Interviewer: The target is a leucine-rich repeat protein from Brachyspira, possibly a single domain of it: MKLPNNLETIPDSMLESCGSINTITIPASVKKIENSVFFYCKNFENIRFLNGNLQSMTVGKDIFAGCPLKNVYIPKNSSASDEEWRNTLGIKSTVKIIRE

The starting binder is an antibody Fv: VH: EVQLVESGGGLVQPGRSLKLSCLASGSTSGINTMKWIRQAPGKGLEWVASISVSSGSTYYADTVKGRFTISRDNARNTLYLQMTSLRSEDTALYYCAALYLSSEGTISEFWGPGTVVTVSS VL: EIVLTQSPTTMAASPGEKVTLNCLASSSVFSVTWYQQKSGASPKLWIYGTSNLASGVPNRFSGSGSGTSYSLAISSMEAEDVATYYCLHKSVYGLYTFGAGTKLELK

In silico complex, binder last:
Amino acid sequence: MKLPNNLETIPDSMLESCGSINTITIPASVKKIENSVFFYCKNFENIRFLNGNLQSMTVGKDIFAGCPLKNVYIPKNSSASDEEWRNTLGIKSTVKIIRE
Amino acid sequence: EVQLVESGGGLVQPGRSLKLSCLASGSTSGINTMKWIRQAPGKGLEWVASISVSSGSTYYADTVKGRFTISRDNARNTLYLQMTSLRSEDTALYYCAALYLSSEGTISEFWGPGTVVTVSS
Amino acid sequence: EIVLTQSPTTMAASPGEKVTLNCLASSSVFSVTWYQQKSGASPKLWIYGTSNLASGVPNRFSGSGSGTSYSLAISSMEAEDVATYYCLHKSVYGLYTFGAGTKLELK
Repeated sequence: MKLPNNLETIPDSMLESCGSINTITIPASVKKIENSVFFYCKNFENIRFLNGNLQSMTVGKDIFAGCPLKNVYIPKNSSASDEEWRNTLGIKSTVKIIRE
Repeated sequence: EVQLVESGGGLVQPGRSLKLSCLASGSTSGINTMKWIRQAPGKGLEWVASISVSSGSTYYADTVKGRFTISRDNARNTLYLQMTSLRSEDTALYYCAALYLSSEGTISEFWGPGTVVTVSS
Repeated sequence: EIVLTQSPTTMAASPGEKVTLNCLASSSVFSVTWYQQKSGASPKLWIYGTSNLASGVPNRFSGSGSGTSYSLAISSMEAEDVATYYCLHKSVYGLYTFGAGTKLELK
């Protein structure tokens, strides 16, 4: 199942919708990710961002709390550094940031 | 532990207004989302409206959009449902519910006993 | 817009029997939530994220499913399991949809 490609906000209502999600793609239209949206999504290993403009997004706190996150995919041409992405997303050093 | 108590229900004529309240008490800091869910006599559950505590975003069922307004007073830990243009099909027991995120990574949900709204001539 | 169809509408089971309640979504969803409501009581969150038991839910309960087909199972029916069970879907736009419920009775 995919997020709608015109979605502007990923609401914290996603907390009840995790299910067995392993990988999710964040559409380029998303400008806001609310707090704790992937709270303890126990199978959630991979996230892909289609919007490389990090400054255009507001990212909430603890969005990956309790997730077994391994990989974050970002656009190759994102002007933001890997460290800027890491700090904004609140992810551990063990999580790989992959430009594609 | 969170306790929820609804109030403000009653018997009203069609077209009139009511404001429901839900007081949350106890360890309320983990509350993430608050909701109104209703149940007509002998019928199933129907979601009415919800509000995110952190973002303030509000959501409404199509059946109440434009007539009902959900709001929250953070200082008083009180959820409200302002209902206007009431119809006979709005007759139901109205529950308040709170989705709770524990520091241990579990999700729970607390419900009040509900308040009865009867819309009748 | 997602419609959840629960089947059967009513089911009876003897103590010790295995019970399976079904929830069919009109199109693919990420997960389904289940509620238990006993007669005269407020609903209780029972299973969230398809398969996670809420606090206090006996281990004889399980949830499963993917895509459009979801179920709640009881490995061995007990008298205290008599209730109406509702499935629920929450969309990414923050909208909730309940199924109509399955009433589980003791045979």

Where do they meet?

Designer: All structures and outcomes here are computed, not measured. Numbering runs sequentially along each chain; H: and L: mark the heavy and light chains, and unprefixed residues are the target's.

Heavy-chain serines hydrogen-bond to Asp12 and Glu34, while H:Leu101 and H:Ile107 cover Phe39. H:Lys35 and L:Lys90 form salt bridges with Glu16. The light chain meets a hydrophobic patch including Met1, Leu3, Pro4, Leu7 and Ile21.

Interviewer: How would you classify L:phenylalanine 30 to isoleucine?

Designer: Predicted binding is essentially unchanged. This CDR-L1 position keeps Met1 and Ile21 but loses Ser17, so the ring seems dispensable. The starting design remains the incumbent, our best so far.

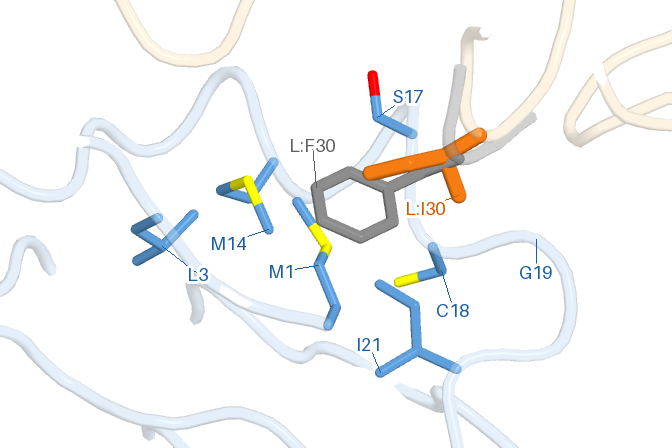
L:Phenylalanine 30 to isoleucine near Met1, Ser17 and Ile21, with the old side chain gray, the new orange and target residues blue. Each close-up shows one of several predicted models, with close polar atoms joined by dashes; the text goes by what most predictions agree on, which may be fewer bonds.

Interviewer: Should I expect a boost from L:tyrosine 93 to phenylalanine with L:glycine 94 to lysine?

Designer: No, expect a steep decline. In CDR-L3, L:Phe93 still rests on Pro4 and Leu7. Where glycine only grazed Ser13, L:Lys94 contacts Pro11 and Ser13 and forms a salt bridge with Asp12. These gains don't explain the drop.

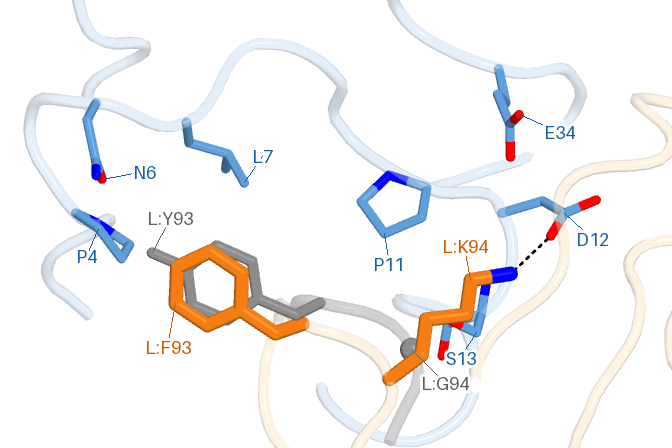
L:Tyrosine 93 to phenylalanine and L:glycine 94 to lysine, near Pro4, Leu7 and Asp12.

Interviewer: Is L:tyrosine 93 to phenylalanine alone harmful or helpful?

Designer: Neither, the prediction suggests. The ring keeps Pro4 and Leu7 and adds Asn6, though several heavy-chain contacts with Glu16 disappear. That implicates lysine in the previous mutant, perhaps because the loop needs glycine's flexibility.

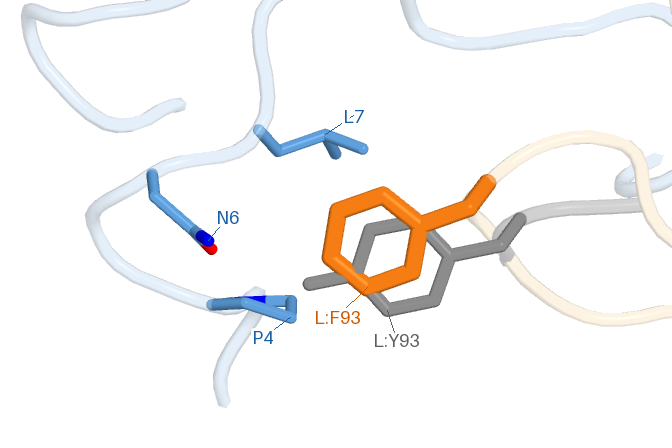
L:Tyrosine 93 to phenylalanine beside Pro4, Asn6 and Leu7.

Interviewer: Could H:serine 52 to glutamate weaken the interaction?

Designer: Yes, it is predicted to weaken it greatly. This CDR-H2 serine hydrogen-bonds to Asp12. The mutant cannot be placed reliably, so repulsion between the acids is only an inference.

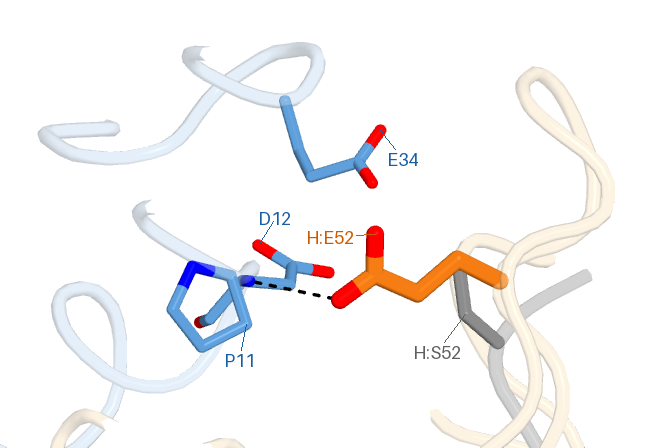
H:Serine 52 to glutamate near Asp12 and Glu34.

Interviewer: How would you classify H:tyrosine 59 to phenylalanine with L:tyrosine 93 to tryptophan?

Designer: Modelled binding is about the same. H:Phe59 loses tyrosine's faint contact with Pro11 and Glu34, while L:Trp93 keeps Pro4 and Leu7 and adds Asn6. That patch seems to accept various aromatic rings.

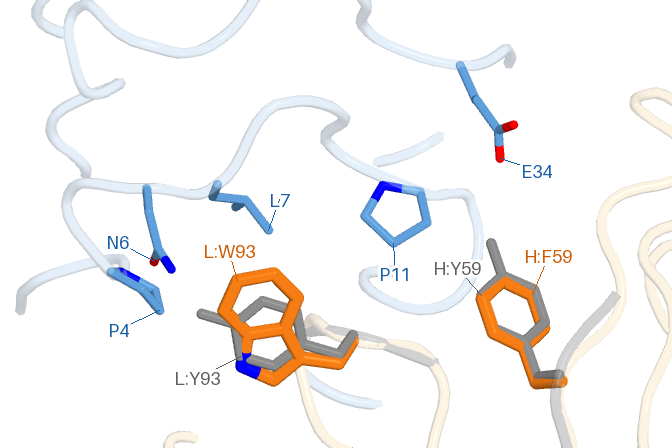
H:Tyrosine 59 to phenylalanine and L:tyrosine 93 to tryptophan, near Pro4, Leu7 and Pro11.

Interviewer: Should H:tyrosine 59 to aspartate boost binding?

Designer: No, expect a decline. Aspartate makes no lasting target contact. Losing the ring, or adding negative charge near Glu34, may be the cost.

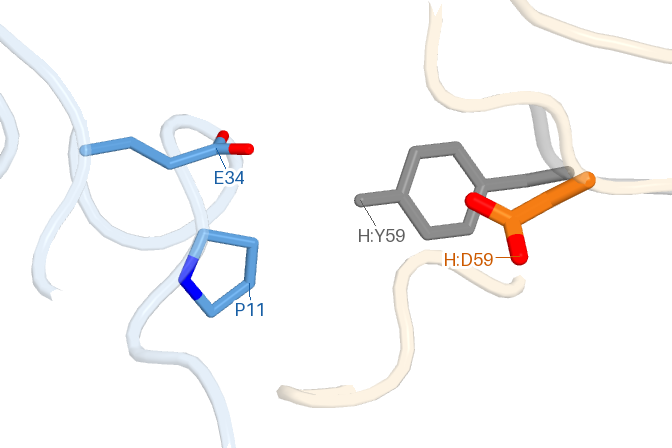
H:Tyrosine 59 to aspartate near Pro11 and Glu34.

Interviewer: Is H:glutamate 104 to aspartate with L:phenylalanine 30 to tyrosine harmful or helpful?

Designer: Helpful, by prediction, and this mutant becomes the incumbent. Either acid in CDR-H3 only brushes Tyr40, and L:Tyr30 keeps Met1 and Ile21 while losing Ser17. Glu16 loses its contacts with H:Lys35 and H:Leu99, but also escapes the like charge of H:Glu109. The contacts offer no clear cause, and neither change can be credited alone.

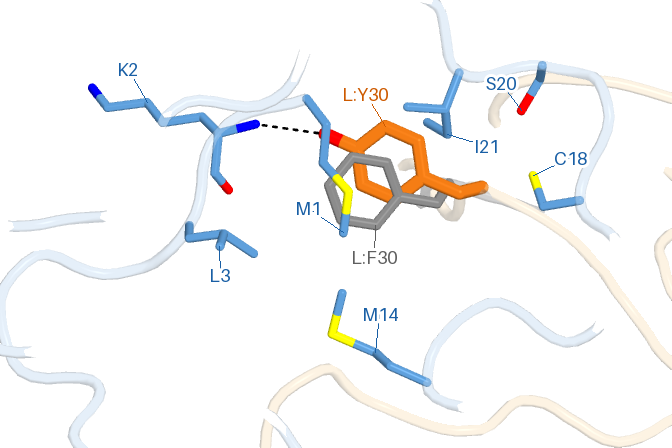
L:Phenylalanine 30 to tyrosine beside Met1 and Ile21.

Interviewer: Could H:asparagine 32 to glutamate with H:serine 103 to glutamate weaken the interaction?

Designer: Yes, weaker binding is expected. In CDR-H1, H:Asn32 sits against Asp12 and hydrogen-bonds to Ser13; glutamate loses that bond and hardly reaches the target. H:Glu103, like the serine, only skims Tyr40. Extra acids may suit this acidic site poorly.

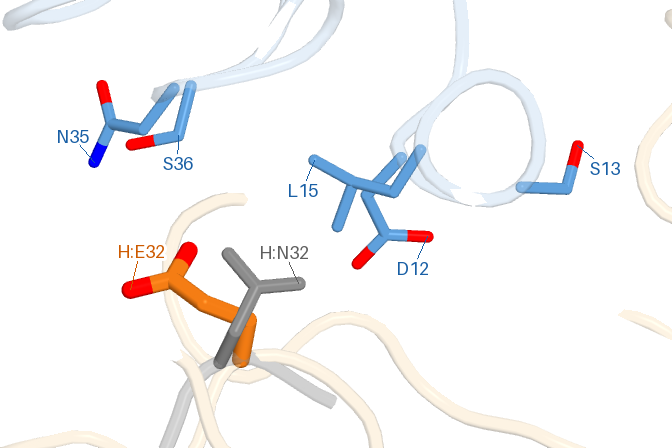
H:Asparagine 32 to glutamate near Asp12 and Ser13.

Interviewer: How would you classify H:leucine 99 to arginine?

Designer: Predicted binding increases, giving a new incumbent. Leucine scarcely reached Ser13 and Glu16, whereas the longer, positive arginine forms a salt bridge with Glu16, the likely source of the gain. H:Asn32 and H:Ser54 also gain hydrogen bonds to Asp12.

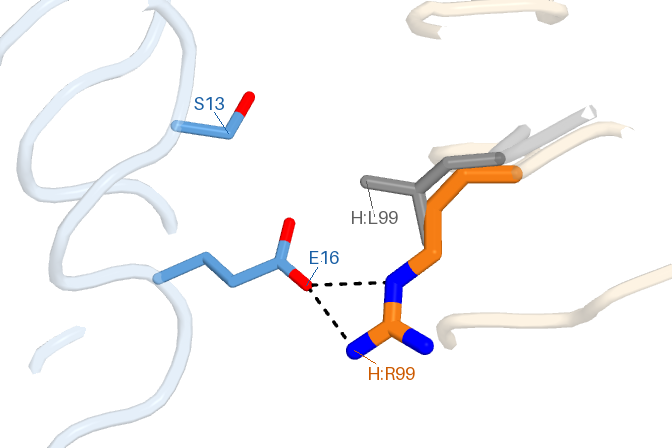
H:Leucine 99 to arginine beside Ser13 and Glu16.

Interviewer: Should I expect a boost from H:asparagine 32 to glutamate with H:isoleucine 107 to leucine?

Designer: No, expect a large decline. H:Glu32 keeps the Ser13 hydrogen bond but loses the one to Asp12, and brings its charge close to Asp12 and Glu16. H:Leu107 keeps Glu16 but lets go of Phe39. Both changes could contribute.

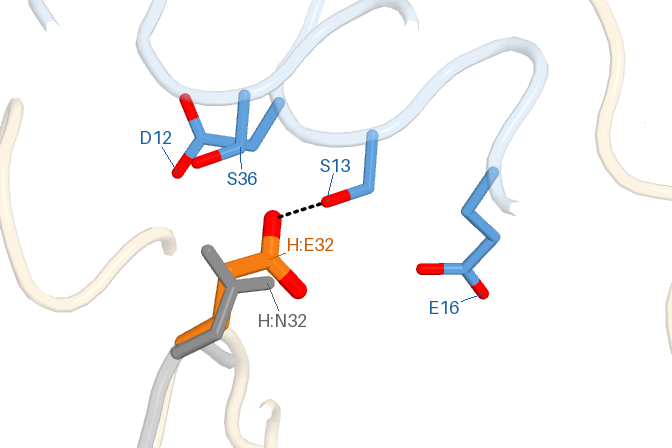
H:Asparagine 32 to glutamate near Asp12, Ser13 and Glu16.

Interviewer: Is H:threonine 33 to tyrosine with H:isoleucine 107 to leucine harmful or helpful?

Designer: Neither, as computed, so the incumbent stays. H:Tyr33 reaches Asp12 where threonine had no stable contact, and H:Leu107 again loses Phe39. The effects may be small or may cancel.

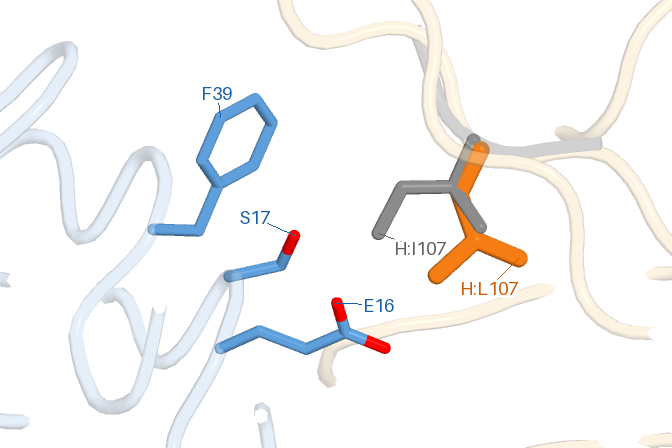
H:Isoleucine 107 to leucine near Glu16 and Phe39.

Interviewer: Could H:asparagine 32 to glutamate with L:asparagine 52 to aspartate weaken the interaction?

Designer: Yes, it is expected to. L:Asp52 in CDR-L2 trades a glancing contact with Ser17 for a salt bridge with Lys42. But H:Glu32 again approaches Asp12 and Glu16, and hydrogen bonds to Asp12 are lost. Repulsion is a recurring suspect, though this glutamate has not been isolated.

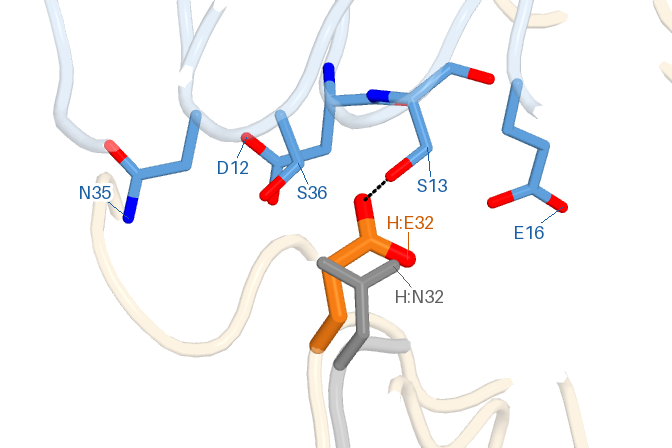
H:Asparagine 32 to glutamate beside Asp12, Glu16 and Asn35.

Interviewer: How would you classify H:threonine 33 to tyrosine with L:tyrosine 96 to phenylalanine?

Designer: Computed binding increases, and both changes enter the incumbent. Neither old residue held a steady contact in the previous incumbent. Now H:Tyr33 lies against Ser13 and L:Phe96 against the hydrophobic Met14. Added packing plausibly helps, but their shares are unknown.

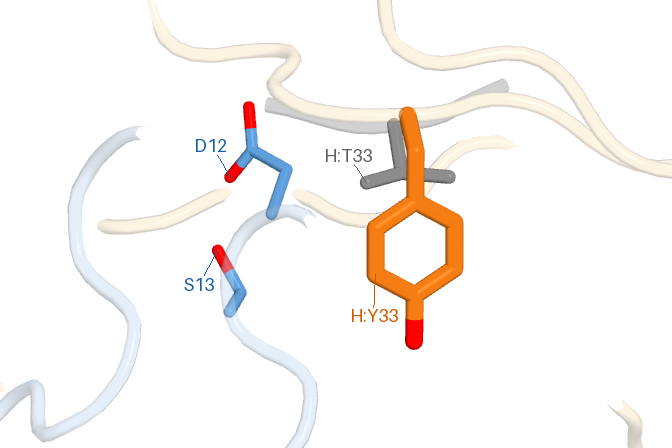
H:Threonine 33 to tyrosine near Asp12 and Ser13.

Interviewer: Should L:serine 91 to valine boost binding?

Designer: No, expect a sharp decline. Either residue only grazes Met14, but other contacts shift: L:Lys90 loses Met14, L:Val92 trades Leu3 for Met14, and L:Tyr30 loses its hydrogen bond to the Met1 backbone. The branched side chain may distort CDR-L3.

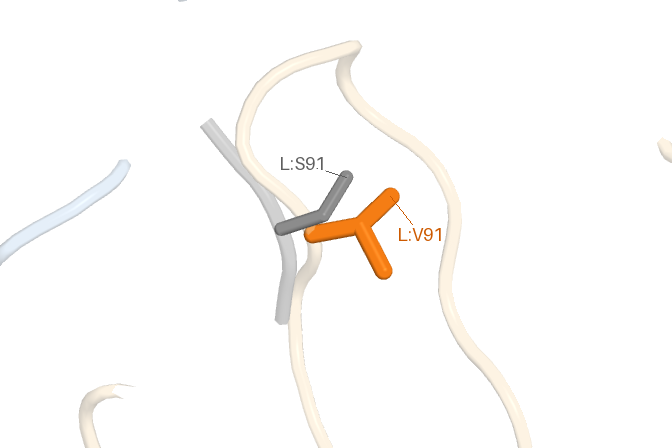
L:Serine 91 to valine, with no target residue near enough to draw.

Interviewer: Is H:leucine 101 to serine with H:glycine 105 to serine harmful or helpful?

Designer: Harmful, the prediction suggests. H:Ser101 still meets Phe39 and H:Ser105 gains firmer contact with Tyr40, but H:Asn32 loses its hydrogen bonds, as does the H:Ser103 backbone with Tyr40. Less hydrophobic cover or an altered loop could be responsible.

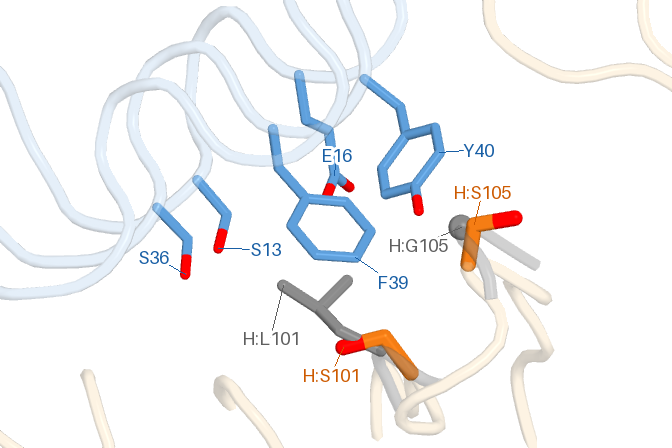
H:Leucine 101 to serine and H:glycine 105 to serine, near Phe39 and Tyr40.

Interviewer: Could L:valine 29 to leucine with L:serine 91 to tryptophan weaken the interaction?

Designer: Yes, modelled binding weakens. The two positions still only brush Met1 and Met14, respectively, yet H:Tyr33 loses Ser13 and L:Phe96 loses Met14. Added bulk may displace neighboring residues.

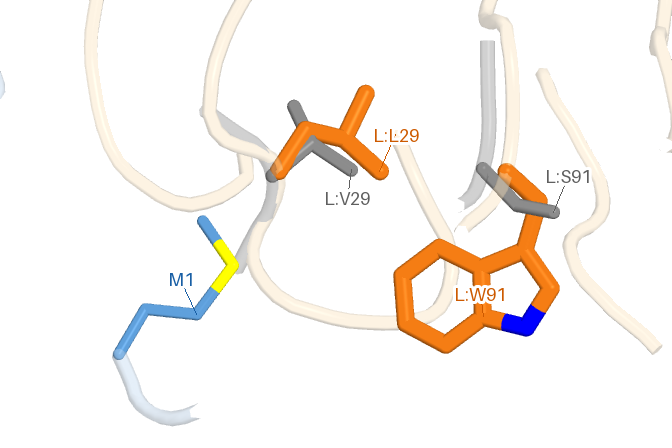
L:Valine 29 to leucine and L:serine 91 to tryptophan, with Met1 shown.

Interviewer: Which design comes out best overall?

Designer: The last incumbent: VH: EVQLVESGGGLVQPGRSLKLSCLASGSTSGINYMKWIRQAPGKGLEWVASISVSSGSTYYADTVKGRFTISRDNARNTLYLQMTSLRSEDTALYYCAARYLSSDGTISEFWGPGTVVTVSS VL: EIVLTQSPTTMAASPGEKVTLNCLASSSVYSVTWYQQKSGASPKLWIYGTSNLASGVPNRFSGSGSGTSYSLAISSMEAEDVATYYCLHKSVYGLFTFGAGTKLELK

It carries H:Tyr33, H:Arg99, H:Asp104, L:Tyr30 and L:Phe96. It is predicted to bind far better than the start, with a confidently modelled interface.

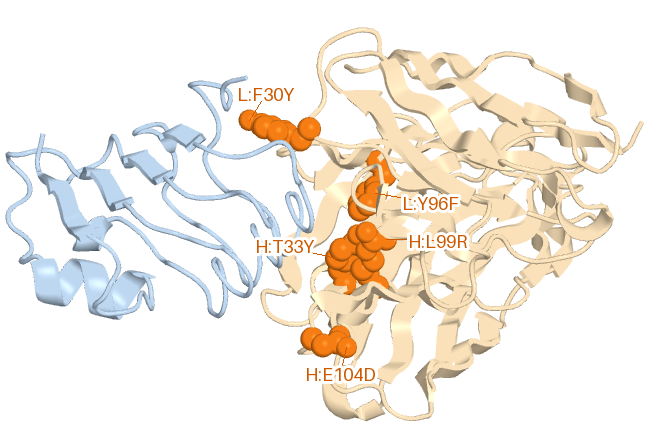
The final complex, with the target pale blue, the binder pale orange and side chains that differ from the start as orange spheres.

Interviewer: What does this target want from a binder?

Designer: The predictions favor positive charge facing Glu16, from H:Arg99 and L:Lys90, and neutral hydrogen-bonding groups facing Asp12 and Glu34, from H:Asn32, H:Ser52, H:Ser54, H:Ser55 and H:Ser57.

Around these they favor aromatic and hydrophobic packing: L:Tyr30 on Met1 and Ile21, L:Val92 and a ring such as L:Tyr93 on Pro4 and Leu7, L:Phe96 on Met14, H:Tyr33 on Ser13, and H:Leu101 and H:Ile107 on Phe39.

They disfavor acids in place of H:Ser52, H:Tyr59 and probably H:Asn32, and larger residues in place of L:Ser91 and probably L:Gly94, even though those two hardly touch the target.